# Designing a minibinder against an Idiomarina acetyltransferase

The site on this target, UDP-4-amino-4,6-dideoxy-N-acetyl-beta-L-altrosamine N-acetyltransferase from Idiomarina, mixes greasy side chains with charged ones across helices, strands and loops. A binder must cover the nonpolar surface without stripping polar groups of water and leaving them unpartnered.

Target: MIEFNGDKLREMTEDDLPQVLEWRNHPDVRKNMYTYHEISPDEHQKWFEQVSKDPSVRLFVFESNNTPLGFVSFTNISQQHRRADWAFYSGDLKKKGLGSRMESLALLYAFEELKLNKLCCEVLSFNEPVVKFHQRFGFEIEGTLKAHYCRDSELFDVIQLALFKDNWAATKEQIMSRVNNG

Starting binder, 73 residues: VVDFDEDEDNADFRRRYERYFRDFYGWLFSDEELDEILDYLLADLDDLDAEERARRRRRLAAPLFNFADFPPQ

Predicted complex (target, then binder):
Amino acid sequence: MIEFNGDKLREMTEDDLPQVLEWRNHPDVRKNMYTYHEISPDEHQKWFEQVSKDPSVRLFVFESNNTPLGFVSFTNISQQHRRADWAFYSGDLKKKGLGSRMESLALLYAFEELKLNKLCCEVLSFNEPVVKFHQRFGFEIEGTLKAHYCRDSELFDVIQLALFKDNWAATKEQIMSRVNNG
Amino acid sequence: VVDFDEDEDNADFRRRYERYFRDFYGWLFSDEELDEILDYLLADLDDLDAEERARRRRRLAAPLFNFADFPPQ
Repeated sequence: MIEFNGDKLREMTEDDLPQVLEWRNHPDVRKNMYTYHEISPDEHQKWFEQVSKDPSVRLFVFESNNTPLGFVSFTNISQQHRRADWAFYSGDLKKKGLGSRMESLALLYAFEELKLNKLCCEVLSFNEPVVKFHQRFGFEIEGTLKAHYCRDSELFDVIQLALFKDNWAATKEQIMSRVNNG
Repeated sequence: VVDFDEDEDNADFRRRYERYFRDFYGWLFSDEELDEILDYLLADLDDLDAEERARRRRRLAAPLFNFADFPPQ
């Protein structure tokens, strides 16, 4: 568990499944996901059982003052290579600034609990605001996968981003001071 | 999605886009971050020629995605 100024990342449990499913199936969240179909409770349960056995996956619920407000995941965790992938989505699209608070706690976990050298994520090339969002936290563009993702018969490039331990160490205090003024 | 009008002046387009963007991305960004990203996205709008301005406005008006989940389900 990571905690900062009333915000926390706590491990997801089986009791969280109904709420996390509701967030995942929200039309505004689901339409932006890799998988288009609505996720059934059975699919969701099977997914959770599978990933609970996988040491390369860690799942969290983001809370503010004990209110669950988002989902954060780390996947492909490699202690040998000291890297992982991460992703997140909101449980309340009306609450302002949640993304920055979730990313700040995710970075704390990645670099200070998992002791990673490198944290990775991917963004569709047309989504410049999200690329800039990650860059404000020190992520840098490592590459572009050309015509890598297809949606509605249209192909998109995928931008590969990474944040490195040394950049996190250099910017941590600035990052954490910006998001604690909520 | 912002409705796009090629004949709209830049000041009116900028005002409408900023309102939409703050409403759509308010959950993701802090207020300070919103100011910075909007300055970036709308930089040089007045300096673009007609073709580049139209292309920029169409890109800005395209549906915005929240975080894409690229890990397999």

All structures and outcomes here come from computation, and none from experiment. Every swap is in the binder, and each design is compared with the parent sequence, the best so far.

## Design 1

Asp69Gly alters a loop of the starting binder, which has no reliable pose to supply contacts. Is it harmful or helpful to the complex?

Prediction: Helpful. Gly69 forms a backbone-to-backbone hydrogen bond with target Glu122. Glycine's flexibility, or the removal of an acid near that glutamate, may let the loop settle. This becomes the parent sequence.

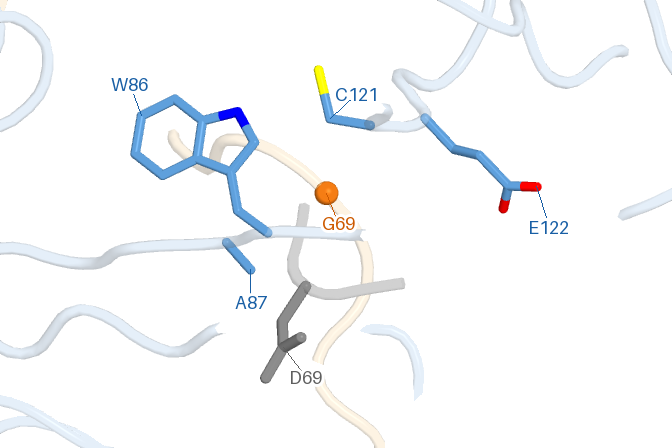
Asp69Gly near target Trp86, Ala87, Cys121 and Glu122, with the old side chain gray, the new residue orange and target residues blue. In every panel, a dashed line is a polar contact in that particular model; a bond that most other predictions lack is treated as absent in the text.

## Design 2

Phe24Arg replaces a helix 1 residue with no steady target contact. Which direction does binding move?

Prediction: Downward. No dependable pose remains, and the swap is dropped. Contacts do not explain this, though Phe24 may support the binder's own fold.

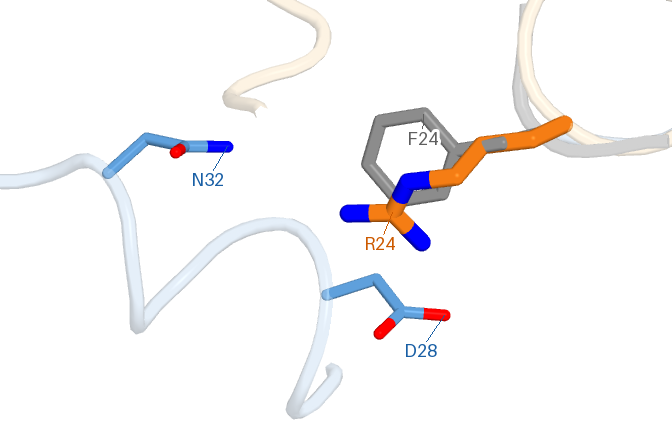
Phe24Arg near target Asp28 and Asn32.

## Design 3

The swaps are Phe29Met, Glu33Asp and Tyr40Asp. Loop residue Phe29 packs against target Phe133. In helix 2, Glu33 hydrogen-bonds to target Ser100 and pairs with Arg136 and Arg178, while Tyr40 contacts target Glu128 and Lys132. Do these swaps favour or disfavour binding?

Prediction: They favour it. Met29 reaches target Pro129 as well as Phe133, Asp33 keeps both salt bridges, and Asp40 forms one with target Lys132. An acid plausibly suits this basic patch, but no swap is tested alone. All three carry forward.

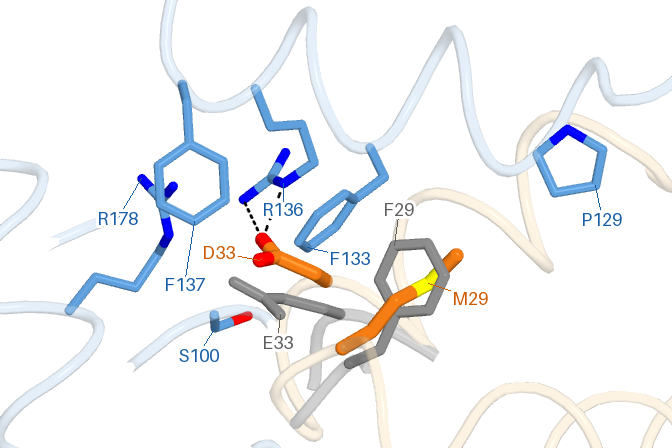
Glu33Asp and Phe29Met with target Ser100, Pro129, Phe133, Arg136 and Arg178.

## Design 4

Asp31Glu and Glu36Leu both lie in helix 2. Asp31 has no steady partner, and Glu36 forms a salt bridge with target Arg136. True or false: this variant would outperform the parent sequence.

Prediction: True. Glu31 only grazes target Lys96, and Leu36 grazes Arg136, so contacts do not explain the gain. The lost bridge may be dispensable because binder Asp33 already pairs with that arginine. Both swaps are kept.

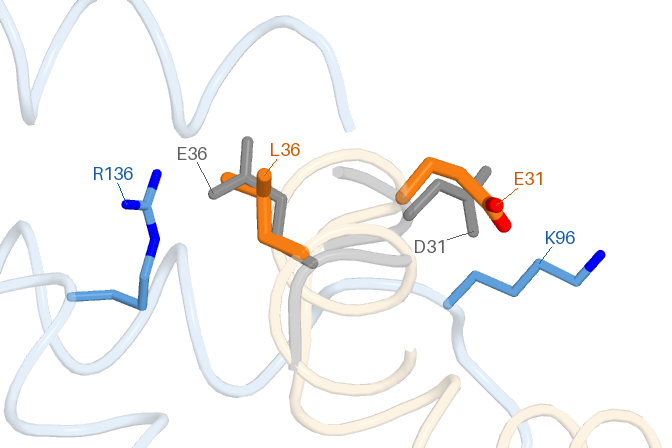
Glu36Leu and Asp31Glu with target Lys96 and Arg136.

## Design 5

Arg59Asn changes a helix 3 residue without steady contacts, and Phe67Gly removes a loop ring resting on target Asn32 and Met33. Would one anticipate weaker binding?

Prediction: No, comparable binding is anticipated. Asn59 finds no partner, and Gly67 brushes target Asn32 and Val130. A new salt bridge from binder Arg56 to target Glu128 may offset the lost contacts. The parent sequence stands.

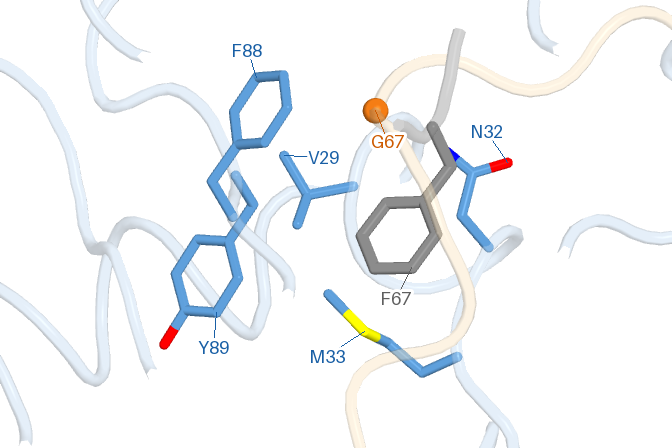
Phe67Gly with target Val29, Asn32, Met33, Phe88 and Tyr89.

## Design 6

This design combines Leu28Lys, Asp33Phe, Asp40Glu and Phe70Asn. Leu28, in helix 1, packs against target Phe88 and Phe133. Asp33 and Asp40 bridge to target Arg136, Arg178 and Lys132, and loop residue Phe70 lies on target Tyr34 and Glu122. What happens to binding?

Prediction: It gets much weaker, with no reliable pose. Likely costs include a charge placed against aromatic rings and the loss of an acid between arginines, though the four effects cannot be separated. None is kept.

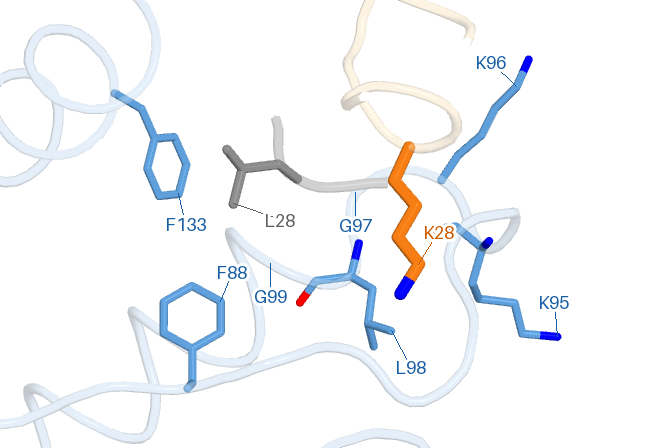
Leu28Lys with target Phe88, Gly97, Leu98, Gly99 and Phe133.

## Design 7

Ala62Leu and Pro63Ala alter helix 3 residues that lack steady contacts. In the tail, Phe67Gly removes the ring on target Asn32 and Met33, and Pro72Leu replaces a residue whose backbone bonds to target Thr35. Is the set harmful or helpful?

Prediction: Helpful. The pose shifts, putting Leu62 on target Phe126 and Ala63 on Pro129, while Gly67's backbone bonds to target Lys31. Leu72 nestles among target Asn32, Tyr34, Glu122, Leu124, Tyr149 and Val158, and pairs backbones with Glu122. Unlike proline, leucine has a backbone NH to donate, and it plausibly fills this largely nonpolar pocket. The four share the credit and all carry forward.

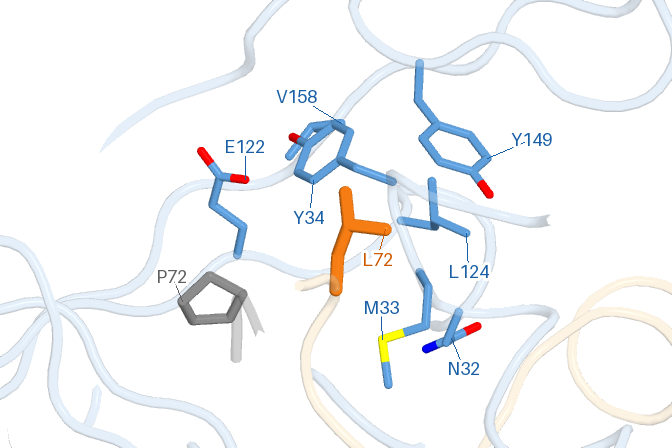
Pro72Leu with target Asn32, Tyr34, Glu122, Leu124, Tyr149 and Val158.

## Design 8

The swaps are Glu31Met, Asp40Tyr and Ala68Glu. Glu31 grazes target Lys96, and Asp40 pairs with target Lys132. Tail residue Ala68 touches target Asn32 and bonds through its backbone to Asn127. Which direction does binding move?

Prediction: Sharply downward, leaving no trustworthy pose. Tyr40 gives up a salt bridge, but an earlier parent sequence docks with it, so crowding by Glu68 may also matter. The set is discarded.

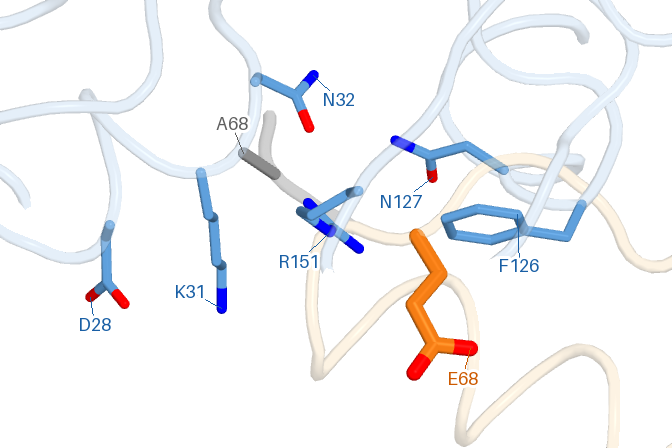
Ala68Glu with target Asp28, Lys31, Asn32, Phe126, Asn127 and Arg151.

## Design 9

Phe21Trp, Tyr25Trp and Gly26Asn enlarge helix 1 residues, and Ala63Leu enlarges one in helix 3. Phe21, Tyr25 and Ala63 all touch target Pro129. Tyr25 also hydrogen-bonds to target Asn127, and Gly26 pairs backbones with target Gly97. Do these swaps favour or disfavour binding?

Prediction: They strongly disfavour it, and the binder has no dependable placement. Three larger side chains may overcrowd target Pro129, while Asn26 may disturb a turn suited to glycine. The parent sequence stays.

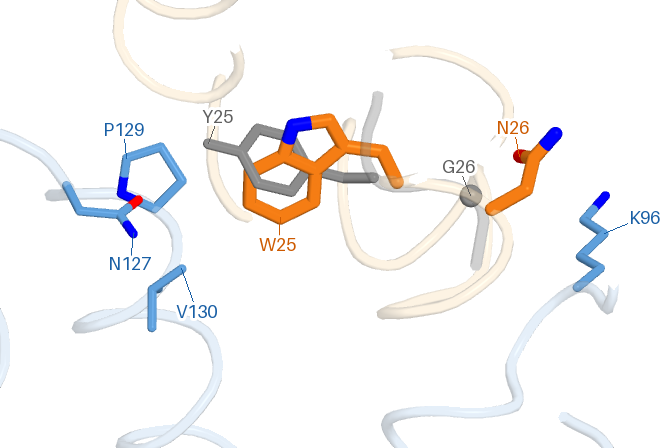
Gly26Asn and Tyr25Trp with target Lys96, Asn127, Pro129 and Val130.

## Design 10

Glu31Ser and Glu32Asp shorten neighbours in helix 2. Glu31 brushes target Lys96, and Glu32 forms a salt bridge with target Arg136. True or false: this variant would outperform the parent sequence.

Prediction: False, it would fall far short, with no reliable pose. Asp32 may not reach the arginine, and both new residues favour helices less than glutamate does. Contacts alone hardly explain so large a drop. Neither swap is kept.

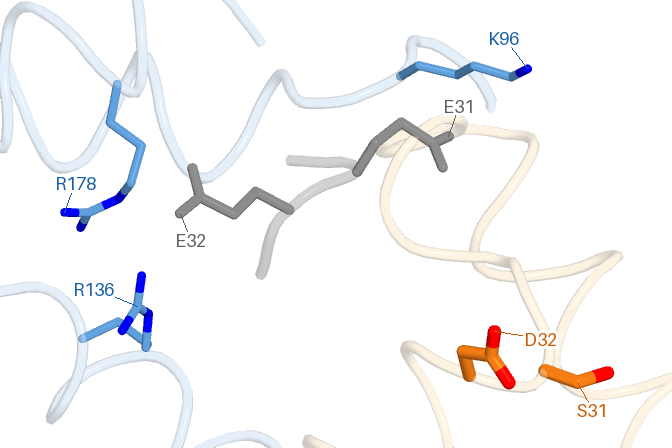
Glu32Asp and Glu31Ser with target Lys96, Arg136 and Arg178.

## Design 11

Here Tyr25Thr and Gly26Arg join Leu41Ile. Tyr25 contacts target Asn127 and Pro129, and Gly26 bonds to target Gly97. Leu41, in helix 2, packs against target Glu128, Pro129 and Lys132. Would one anticipate weaker binding?

Prediction: Yes, much weaker, and no convincing pose emerges. Threonine probably lacks tyrosine's reach, arginine may strain the backbone at position 26, and isoleucine branches differently from leucine. Any could contribute, and all are dropped.

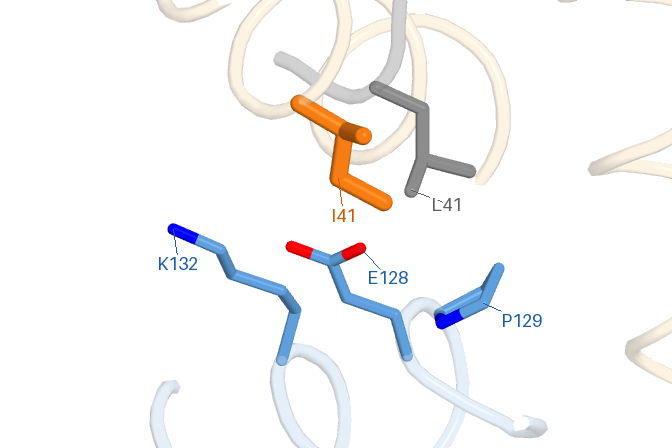
Leu41Ile with target Glu128, Pro129 and Lys132.

## Design 12

Phe21Val and Tyr25Phe alter two residues on target Pro129, with Tyr25 also bonding to Asn127. In the tail, Pro71Phe replaces a residue on target Ala87, Phe88 and Cys121, and Leu72Pro changes the occupant of the target's Tyr34 pocket. What happens to binding?

Prediction: It gets weaker. Val21 only skims target Pro129, and Phe25 packs on Pro129 and Val130 without the hydrogen bond. Phe71 takes over the pocket, while Pro72 moves to target Met33 and Ala87, losing the backbone bond to Glu122. Filling the pocket apparently cannot repay these losses. The parent sequence is retained.

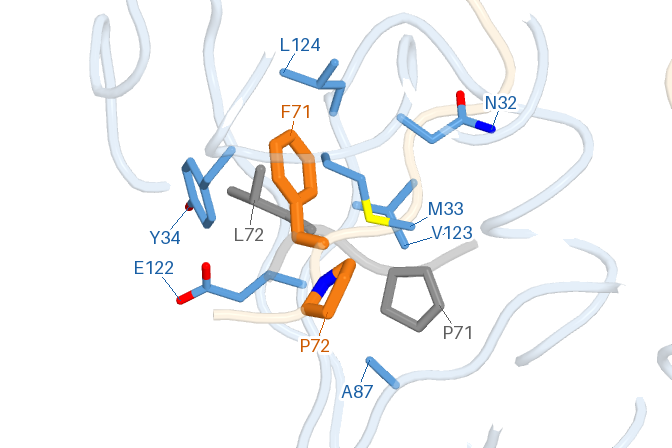
Pro71Phe and Leu72Pro with target Met33, Tyr34, Ala87, Glu122, Val123 and Leu124.

## Design 13

Glu8Met changes a loop residue with no steady contact, and Phe65Arg changes a helix 3 residue that grazes target Lys31. Is the pair harmful or helpful?

Prediction: Helpful. Met8 gains no partner, Arg65 still only grazes target Lys31, and binder Gly67 loses its bond to that lysine. The contacts offer no explanation. Both swaps carry forward.

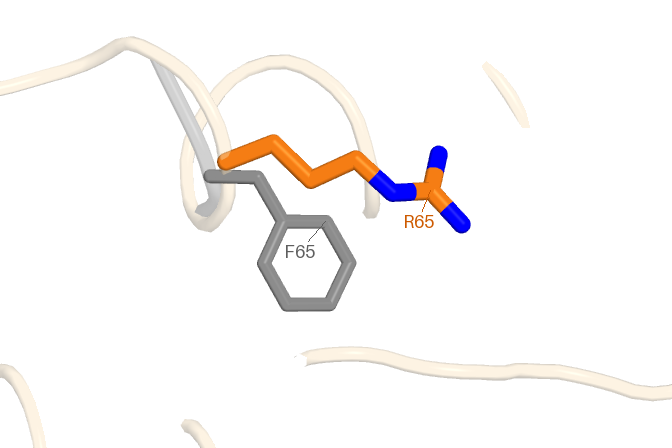
Phe65Arg, with no target residue close enough to draw.

## Design 14

Leu34Met replaces a helix 2 residue with no steady target contact. Which direction does binding move?

Prediction: Nowhere; it stays about flat. Met34 also has no steady partner, and the two similarly sized nonpolar residues probably serve equally. Leu34 stays.

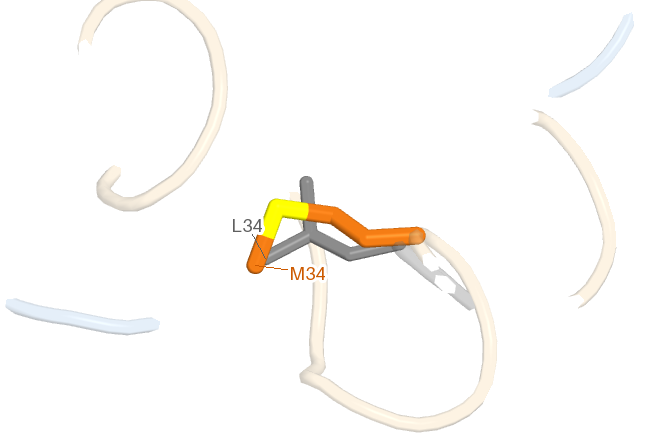
Leu34Met, with no target residue within drawing range.

## Design 15

Leu36Glu and Leu45Val lie in helix 2. Leu36 grazes target Arg136, and Leu45 has no steady target contact. Do these swaps favour or disfavour binding?

Prediction: They disfavour it. Glu36 packs against target Arg136 without a salt bridge, and Val45 finds no partner. Elsewhere some contacts form, but others vanish, including binder Arg56's bridge to target Glu128. Both swaps may loosen the helix, and the preference for Leu36 agrees with Design 4. Neither is kept.

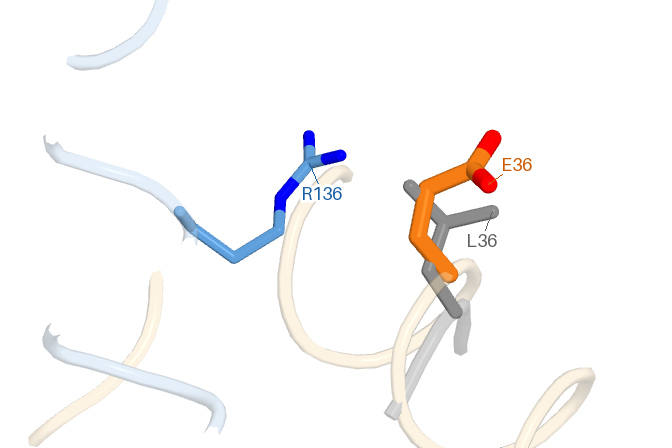
Leu36Glu with target Arg136.

## Design 16

The swaps are Tyr25Met, Gly26Trp, Arg65Asp and Gly67Met. Tyr25 contacts target Asn127 and Pro129, and Gly26 bonds to target Gly97. Arg65 brushes target Lys31, as does Gly67, which also skims Asn32, Phe126 and Asn127. True or false: this variant would outperform the parent sequence.

Prediction: False, it would badly underperform, with no reliable pose. Every replacement of Gly26 accompanies a lost pose, suggesting little tolerance for a side chain there, although Tyr25 always changes too. The set is discarded.

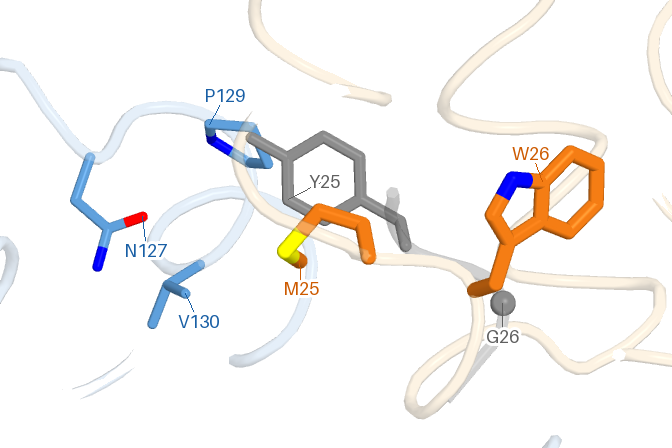
Gly26Trp and Tyr25Met with target Asn127, Pro129 and Val130.

## What this target wants

Design 13 is the best overall, with a confidently modelled interface and far better predicted binding than the start.

Final binder: VVDFDEDMDNADFRRRYERYFRDFYGWLMSEEDLDLILDDLLADLDDLDAEERARRRRRLALALRNGAGFPLQ

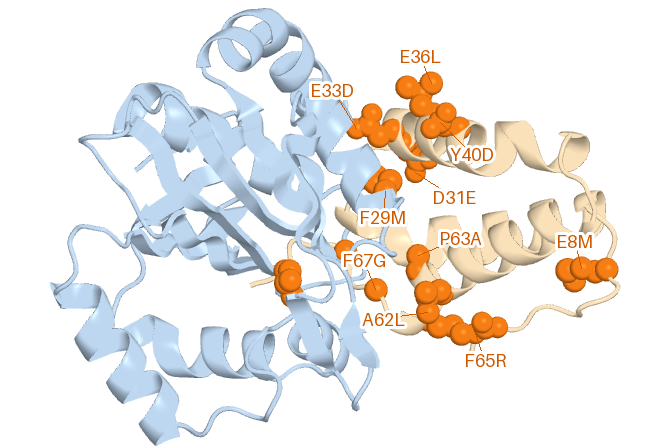
The final complex, with the target pale blue, the binder pale orange and side chains that differ from the start as orange spheres.

The predictions favour a nonpolar centre, with binder Trp27, Leu28, Met29 and Ile37 covering target Phe88 and Phe133. Binder Phe21, Tyr25, Leu41 and a small Ala63 surround target Pro129, while Leu62 rests on target Phe126. Gly26 and the next two residues supply backbone bonds to the target's Gly97 to Ser100 stretch.

Beside this centre, they favour acids at binder positions 32, 33 and 40, facing target Arg136, Arg178 and Lys132, and binder Arg56 opposite target Glu128. In the tail, they favour small residues at 67 to 69, then Phe70 and Pro71 against target Phe88, and Leu72 in the pocket lined by target Tyr34, Leu124, Tyr149 and Val158.

The changes to avoid, mostly inferred from grouped swaps, are a side chain at binder position 26, extra bulk around target Pro129, charge at binder positions 24 or 28, removal or shortening of the bridging acids, and proline at binder position 72.